Side-chain substitutions in a nanobody against a HicA family toxin

A proline set in a β-strand marks the site studied here, on a HicA family addiction module toxin from the Terrabacteria group. Valine and threonine side chains lie around it, with basic residues on a nearby strand and a helix alongside. Every structure and effect on binding described here was predicted by computation, and none was measured.

Target sequence: MKYKTLVARVRKAAKAKDVPFEMRRQKGSHQVWTCGATPVTIPKHKEINEITAESICKALETELGEKWWR

Starting nanobody: QVQLVESGGGLVQPGGSLRLSCAASGFKYDKTLDTWVRQAPGKGPEWIATIVEDGDLLYDDSTKGRFTISRDNAKNTLYLQMTSLKPEDTALYYCAKWVIEPDPGDERYTYYRGPGTQVTVSS

Backbone model:
Amino acid sequence: MKYKTLVARVRKAAKAKDVPFEMRRQKGSHQVWTCGATPVTIPKHKEINEITAESICKALETELGEKWWR
Amino acid sequence: QVQLVESGGGLVQPGGSLRLSCAASGFKYDKTLDTWVRQAPGKGPEWIATIVEDGDLLYDDSTKGRFTISRDNAKNTLYLQMTSLKPEDTALYYCAKWVIEPDPGDERYTYYRGPGTQVTVSS
């Protein structure tokens, strides 16, 4: 999955839930974001491994809903 | 069997201080995002602070300067030092861990959270 696609999906879902989605820090290719109360690390690579992208999306289910990215 | 257990909550007067602890056990990996979150009655959960896996400290602006996150790696314990407490700080405070697991080619994340410790700030 492309990095831009992942971030855009989270941003759209967060907006729909009225939950803030903010980048808190970037160091090299590693970004830390918060979605509501949940911090996540998102690797800023052109392509993100599908297992990694799914684990990030699963991590945000408490904020964005069960299986929100499917 | 991973476990997170918070302690140090209680009743405190406005202007007071508390130190919360979060004891961690059973975790296999040490590359983590260690986080404090709070939830007040009738409100959604609120992010407070995170220690990033490289040691950087991140704070939400609303409590910055009053709350300090720290970690004792030898004791596997996360701390939140709270000062200048206000009635609006009344909430259930819980720790959470984002464990970053090695995976061929990229990283995988697993979320764990404790049951929380109650902090009540009342005049």

Residues are numbered sequentially along each chain, without an antibody numbering scheme. At the start, binder L33, T35 and W98 lay against that proline, target P39. Framework residues V37, P45 and W47 gathered around target A37, while D54 and D56 in CDR2 formed salt bridges with target R25 and K27. CDR3 reached the helix. Each design was made from the best one so far, called the working design, and compared with it.

1. D106A, in CDR3, was predicted to boost binding and became the working design. The alanine rested against target loop residue N49, as the aspartate had, so the charge was apparently unnecessary there. Elsewhere, binder W98 gained packing and a hydrogen bond with target T41, and binder L33 shifted from target V40 to V32. The benefit may have come from this resettling on the strands.

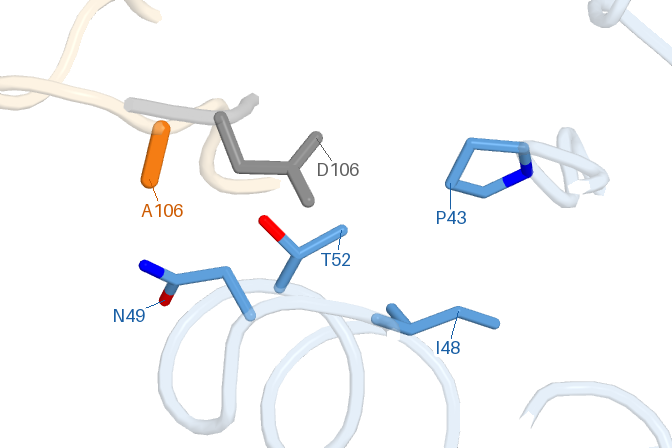
D106A near target P43, I48, N49 and T52, with the old side chain in gray, the new one in orange and target residues in blue. Each close-up shows one of several predicted models, with close polar atoms joined by dashes; the text follows the consensus of the predictions, so the two can differ.

2. Y111L, in CDR3, ranked lower and was set aside. The tyrosine had lain against target T38 and P39, whereas leucine only grazed T38 and A59. Binder W98 also lost its hydrogen bond to target T41. In this setting, the smaller side chain probably could not replace the ring's packing on the strand.

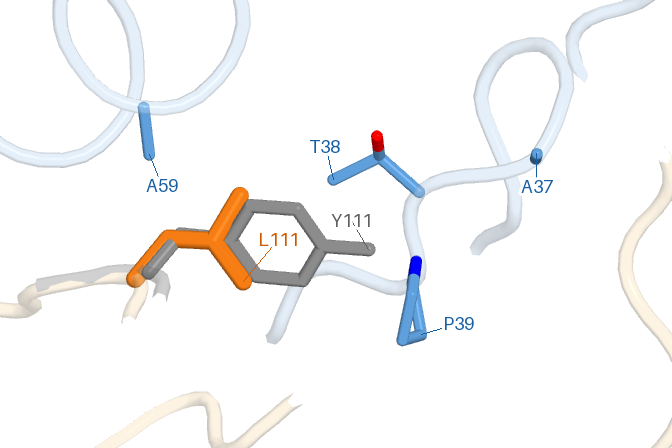
Y111L with target A37, T38, P39 and A59.

3. V52I, in CDR2, gave a poorer predicted binder, so valine stayed. Both side chains touched target R25 and V32. Isoleucine is larger by a methylene group, but the unchanged contacts do not explain the decline.

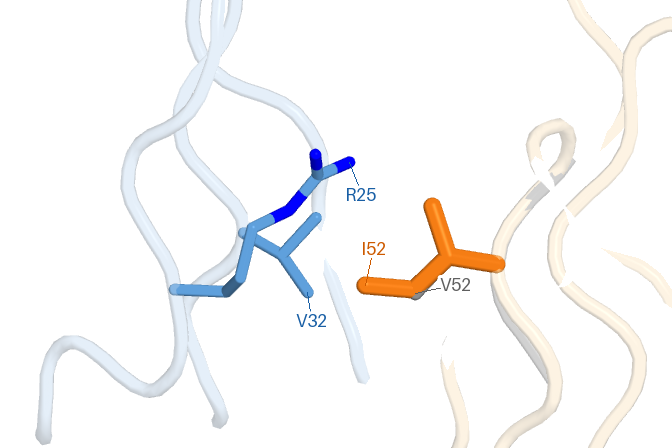
V52I beside target R25 and V32.

4. T50L in CDR2, with E107Y and Y109Q in CDR3, ranked far lower. Leucine reached target V32, and the new tyrosine packed against target T52 without the former backbone hydrogen bond. Glutamine bonded to the backbone of target T41 but gave up the ring's packing on helix residues T52 and I56. Binder W98 also lost hold of target T41. These losses may have outweighed the gains, though no single substitution could be blamed.

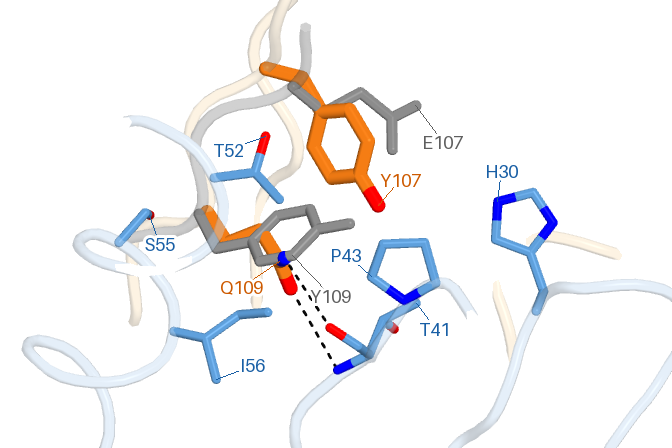
Y109Q and E107Y among target H30, T41, T52, S55 and I56.

5. T35Y, D56Y and A106N, one in each CDR, were together predicted to diminish binding. Binder position 35 still touched target P39, and the asparagine formed a hydrogen bond with target N49. Tyrosine at 56 stayed against target R25 but could not reproduce the aspartate's salt bridges to R25 and K27. Removing an acid from this basic patch was a plausible cost, although it was not tested alone.

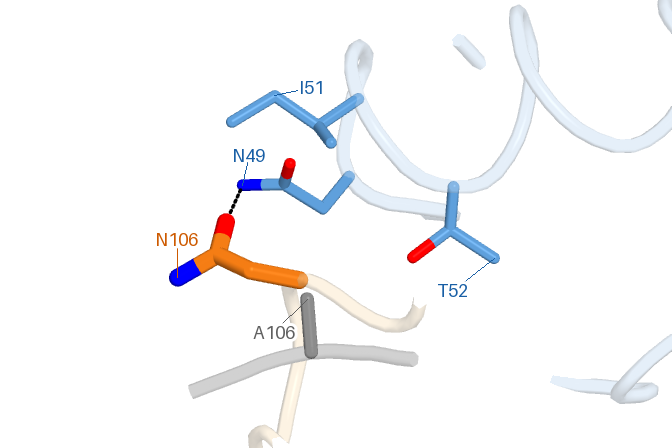
A106N with target N49, I51 and T52.

6. With E107R, in CDR3, predicted affinity was lower. The hydrogen bond to target T52 survived, since it came from the binder's backbone. Farther away, binder L33 moved from target V32 to P39 and V40, and binder W98 lost its bond to target T41. The charge reversal may therefore have acted indirectly.

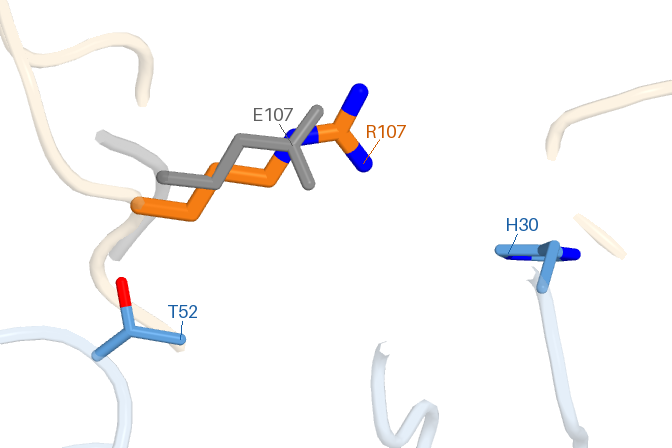
E107R near target H30 and T52.

7. V52L in CDR2, with A106G and Y111I in CDR3, made a far poorer predicted binder. Leucine kept the valine's partners, target R25 and V32. Glycine, which has no side chain, lost the packing on target N49, and isoleucine left target T38 and P39 for A59. A looser CDR3 or an awkward fit at binder position 52 could each have contributed.

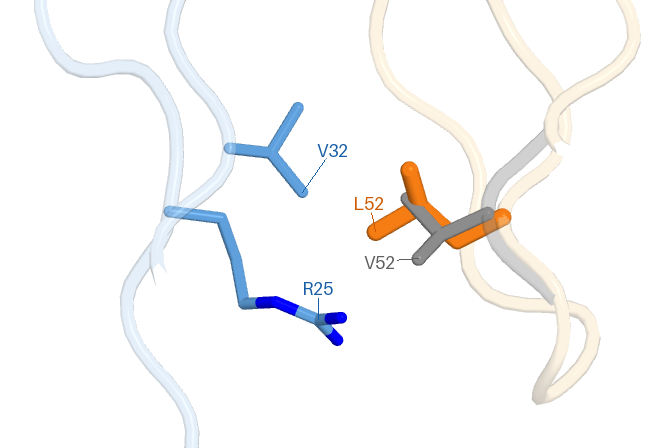
V52L beside target R25 and V32.

8. L33F, in CDR1, was predicted to diminish binding greatly. Phenylalanine retained the leucine's contact with target V32 and extended to T41, while binder W98 lost both its packing and its hydrogen bond there. Framework V37 also parted from target A37. The rigid ring probably crowded the strand surface, gaining a contact at its neighbour's expense.

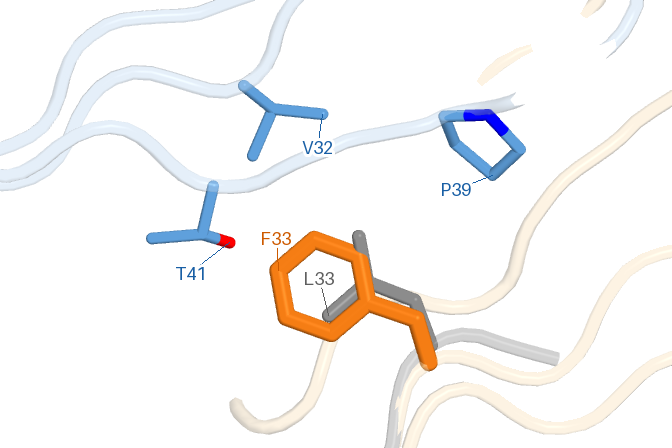
L33F with target V32, P39 and T41.

9. D54Y in CDR2, combined with E107R and Y111L, ranked far lower. The aspartate had paired with target R25 and K27, but tyrosine found no lasting partner. Arginine kept the backbone bond to target T52, and leucine only brushed target A59. Both CDR3 substitutions had already ranked lower alone, so the share owed to the broken salt bridges was uncertain. The working design still carried only D106A.

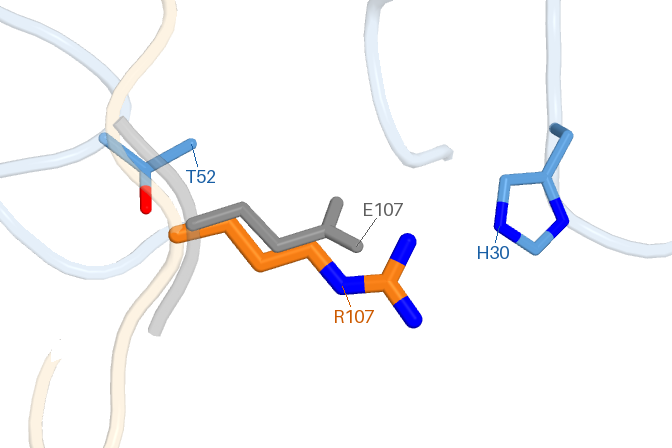
E107R with target H30 and T52.

10. E53Y, in CDR2, gave a better predicted binder and joined D106A in the working design. Glutamate had lightly touched target H30, and tyrosine made similarly faint contact with H30 and R25, too little to explain the result. Elsewhere, binder L33 added packing on target P39 and T41, and binder I100 reached T41, although binder V52 left target V32. The tyrosine may have helped the neighbouring loops settle against the strands.

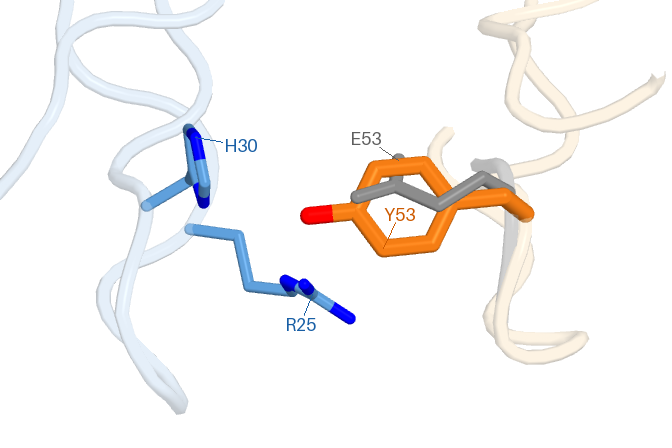
E53Y near target R25 and H30.

11. With L33N, T50W and W98S, one in each CDR, predicted affinity was far lower. Asparagine replaced the leucine's broad packing with a hydrogen bond to target T41. Serine made no stable contact where tryptophan had spanned target T38, P39, V40, I56 and A59. The new tryptophan at 50 covered target V32, W33, T34 and P39, but this apparently did not make up for the nonpolar surface removed from the other positions.

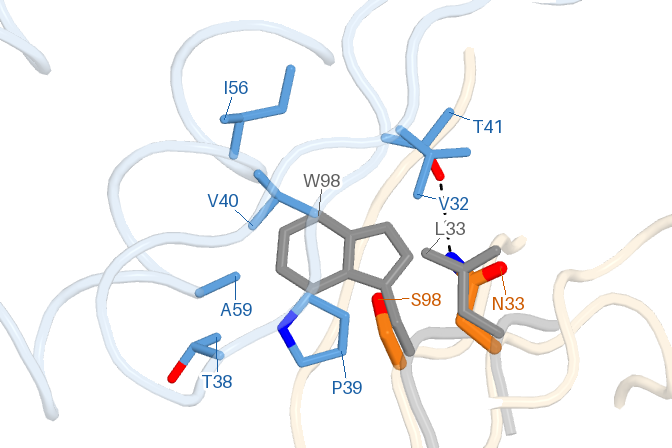
W98S and L33N among target V32, P39, V40, T41, I56 and A59.

12. L33Q in CDR1, with Y109E and Y111L in CDR3, ranked far lower. Glutamine only skimmed target V32, P39 and T41, and neither new CDR3 residue held a contact. Binder Y109 had packed against target T41, P43, T52 and I56 and bonded to H30 and S55. Glutamate is costly to remove from water and probably suited that largely uncharged surface poorly, although all three positions lost packing.

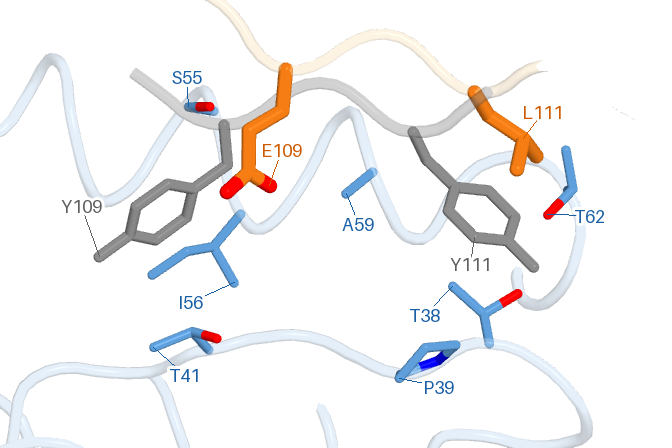
Y109E and Y111L with target T38, P39, T41, S55, I56 and A59.

13. Y109Q alone was predicted to diminish binding and was not kept. Glutamine formed hydrogen bonds with the side chain and backbone of target T41, but lost the tyrosine's packing and its bonds to target H30 and S55. Binder A106 and R108 gained contact with target I51, while binder Y111 slipped off target P39. With W98 and Y111 in the loop, the amide seemed an inadequate exchange for the ring.

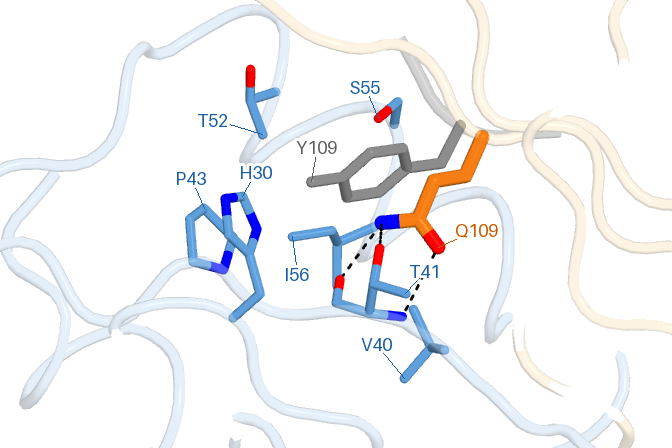
Y109Q among target H30, T41, P43, T52, S55 and I56.

14. W98M, Y109Q and Y111R, all in CDR3, ranked higher and entered the working design together. Methionine kept only target A59 from the tryptophan's wide footprint, and arginine lay against helix residue T62 of the target instead of T38 and P39. Glutamine again bonded to target T41, but now also packed against it and retained the backbone bond to target S55. Since Y109Q alone had ranked lower, the improvement depended on one or both of its companions. Their flexible side chains may have let the loop fit better along the helix.

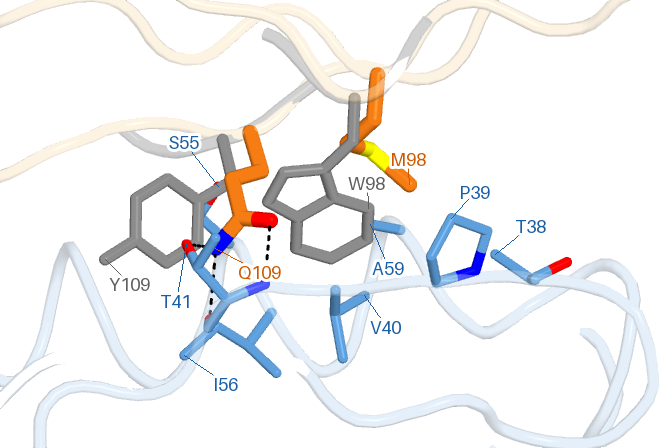
Y109Q and W98M with target P39, V40, T41, S55, I56 and A59.

15. L33I in CDR1, with D103E and R111M in CDR3, yielded a poorer predicted binder. Isoleucine held target P39 and T41 but lost V40, perhaps because it branches closer to the backbone than leucine. Glutamate lost the aspartate's faint contact with target I51, and methionine lay on target P39 in place of T62. Binder R108 also moved from target I51 to S55. The three substitutions' effects could not be separated.

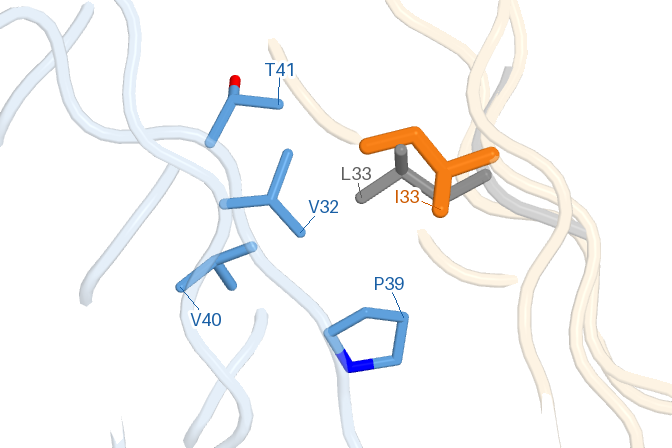
L33I beside target V32, P39, V40 and T41.

16. M98L, A106G and R111I, all in CDR3, left predicted affinity about the same, and the working design stood. Leucine touched target V40 instead of A59, while isoleucine left target T62 for T38 and A59. Glycine lost the packing on target N49 and I51, but binder D103 took up contact with I51. These exchanges may have offset one another.

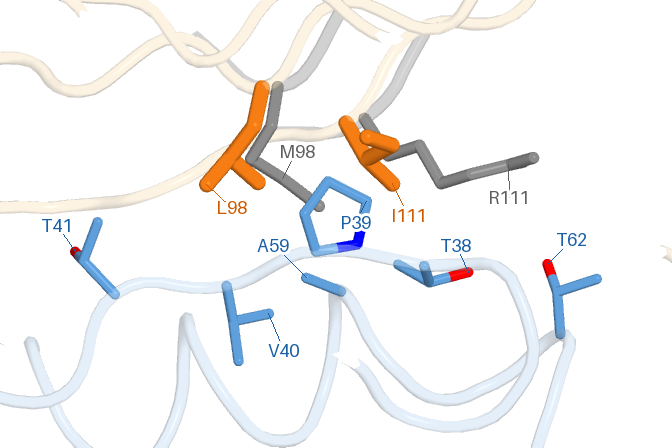
M98L and R111I among target T38, V40, A59 and T62.

The best overall was design 14, which carried E53Y, W98M, D106A, Y109Q and Y111R. It ranked far higher than the start, and its interface was predicted with confidence.

Final nanobody: QVQLVESGGGLVQPGGSLRLSCAASGFKYDKTLDTWVRQAPGKGPEWIATIVYDGDLLYDDSTKGRFTISRDNAKNTLYLQMTSLKPEDTALYYCAKMVIEPDPGAERQTRYRGPGTQVTVSS

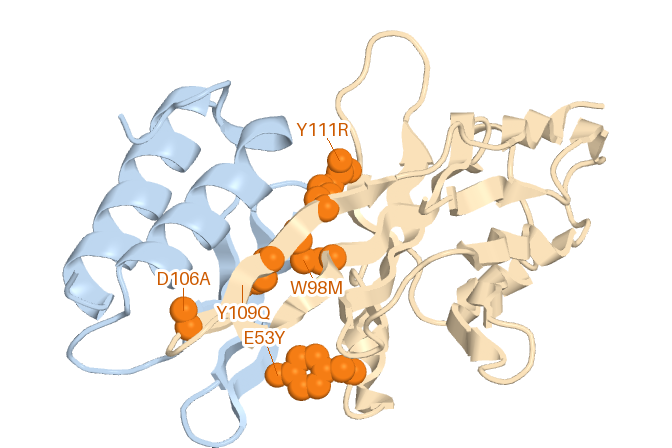
The final complex, with the target in pale blue, the binder in pale orange and side chains that differ from the start as orange spheres.

Against this target, the predictions favor nonpolar packing on the strands and acids facing the basic patch. Binder L33 covered target P39, V40 and T41, and every design that replaced it ranked lower, though only phenylalanine was tested alone. Binder V52 and L58 met target V32, while framework V37, P45 and W47, which were never varied, enclosed target A37. Binder D54 and D56 paired with target R25 and K27, and tyrosine was preferred to glutamate at neighbouring position 53.

In CDR3, the predictions favor alanine over aspartate at 106, beside target N49 and I51, and glutamate over arginine at 107. Positions 98, 109 and 111 are best chosen as a set. Tyrosine was preferred at 109 alongside W98 and Y111, whereas the best design joined a glutamine bonded to target T41 with methionine and arginine on the helix. The predictions argue against extra bulk at binder positions 33 and 52 and, less certainly because the evidence came from combined substitutions, against polar residues at 33, serine at 98, glutamate at 109 and removal of the acids at 54 and 56.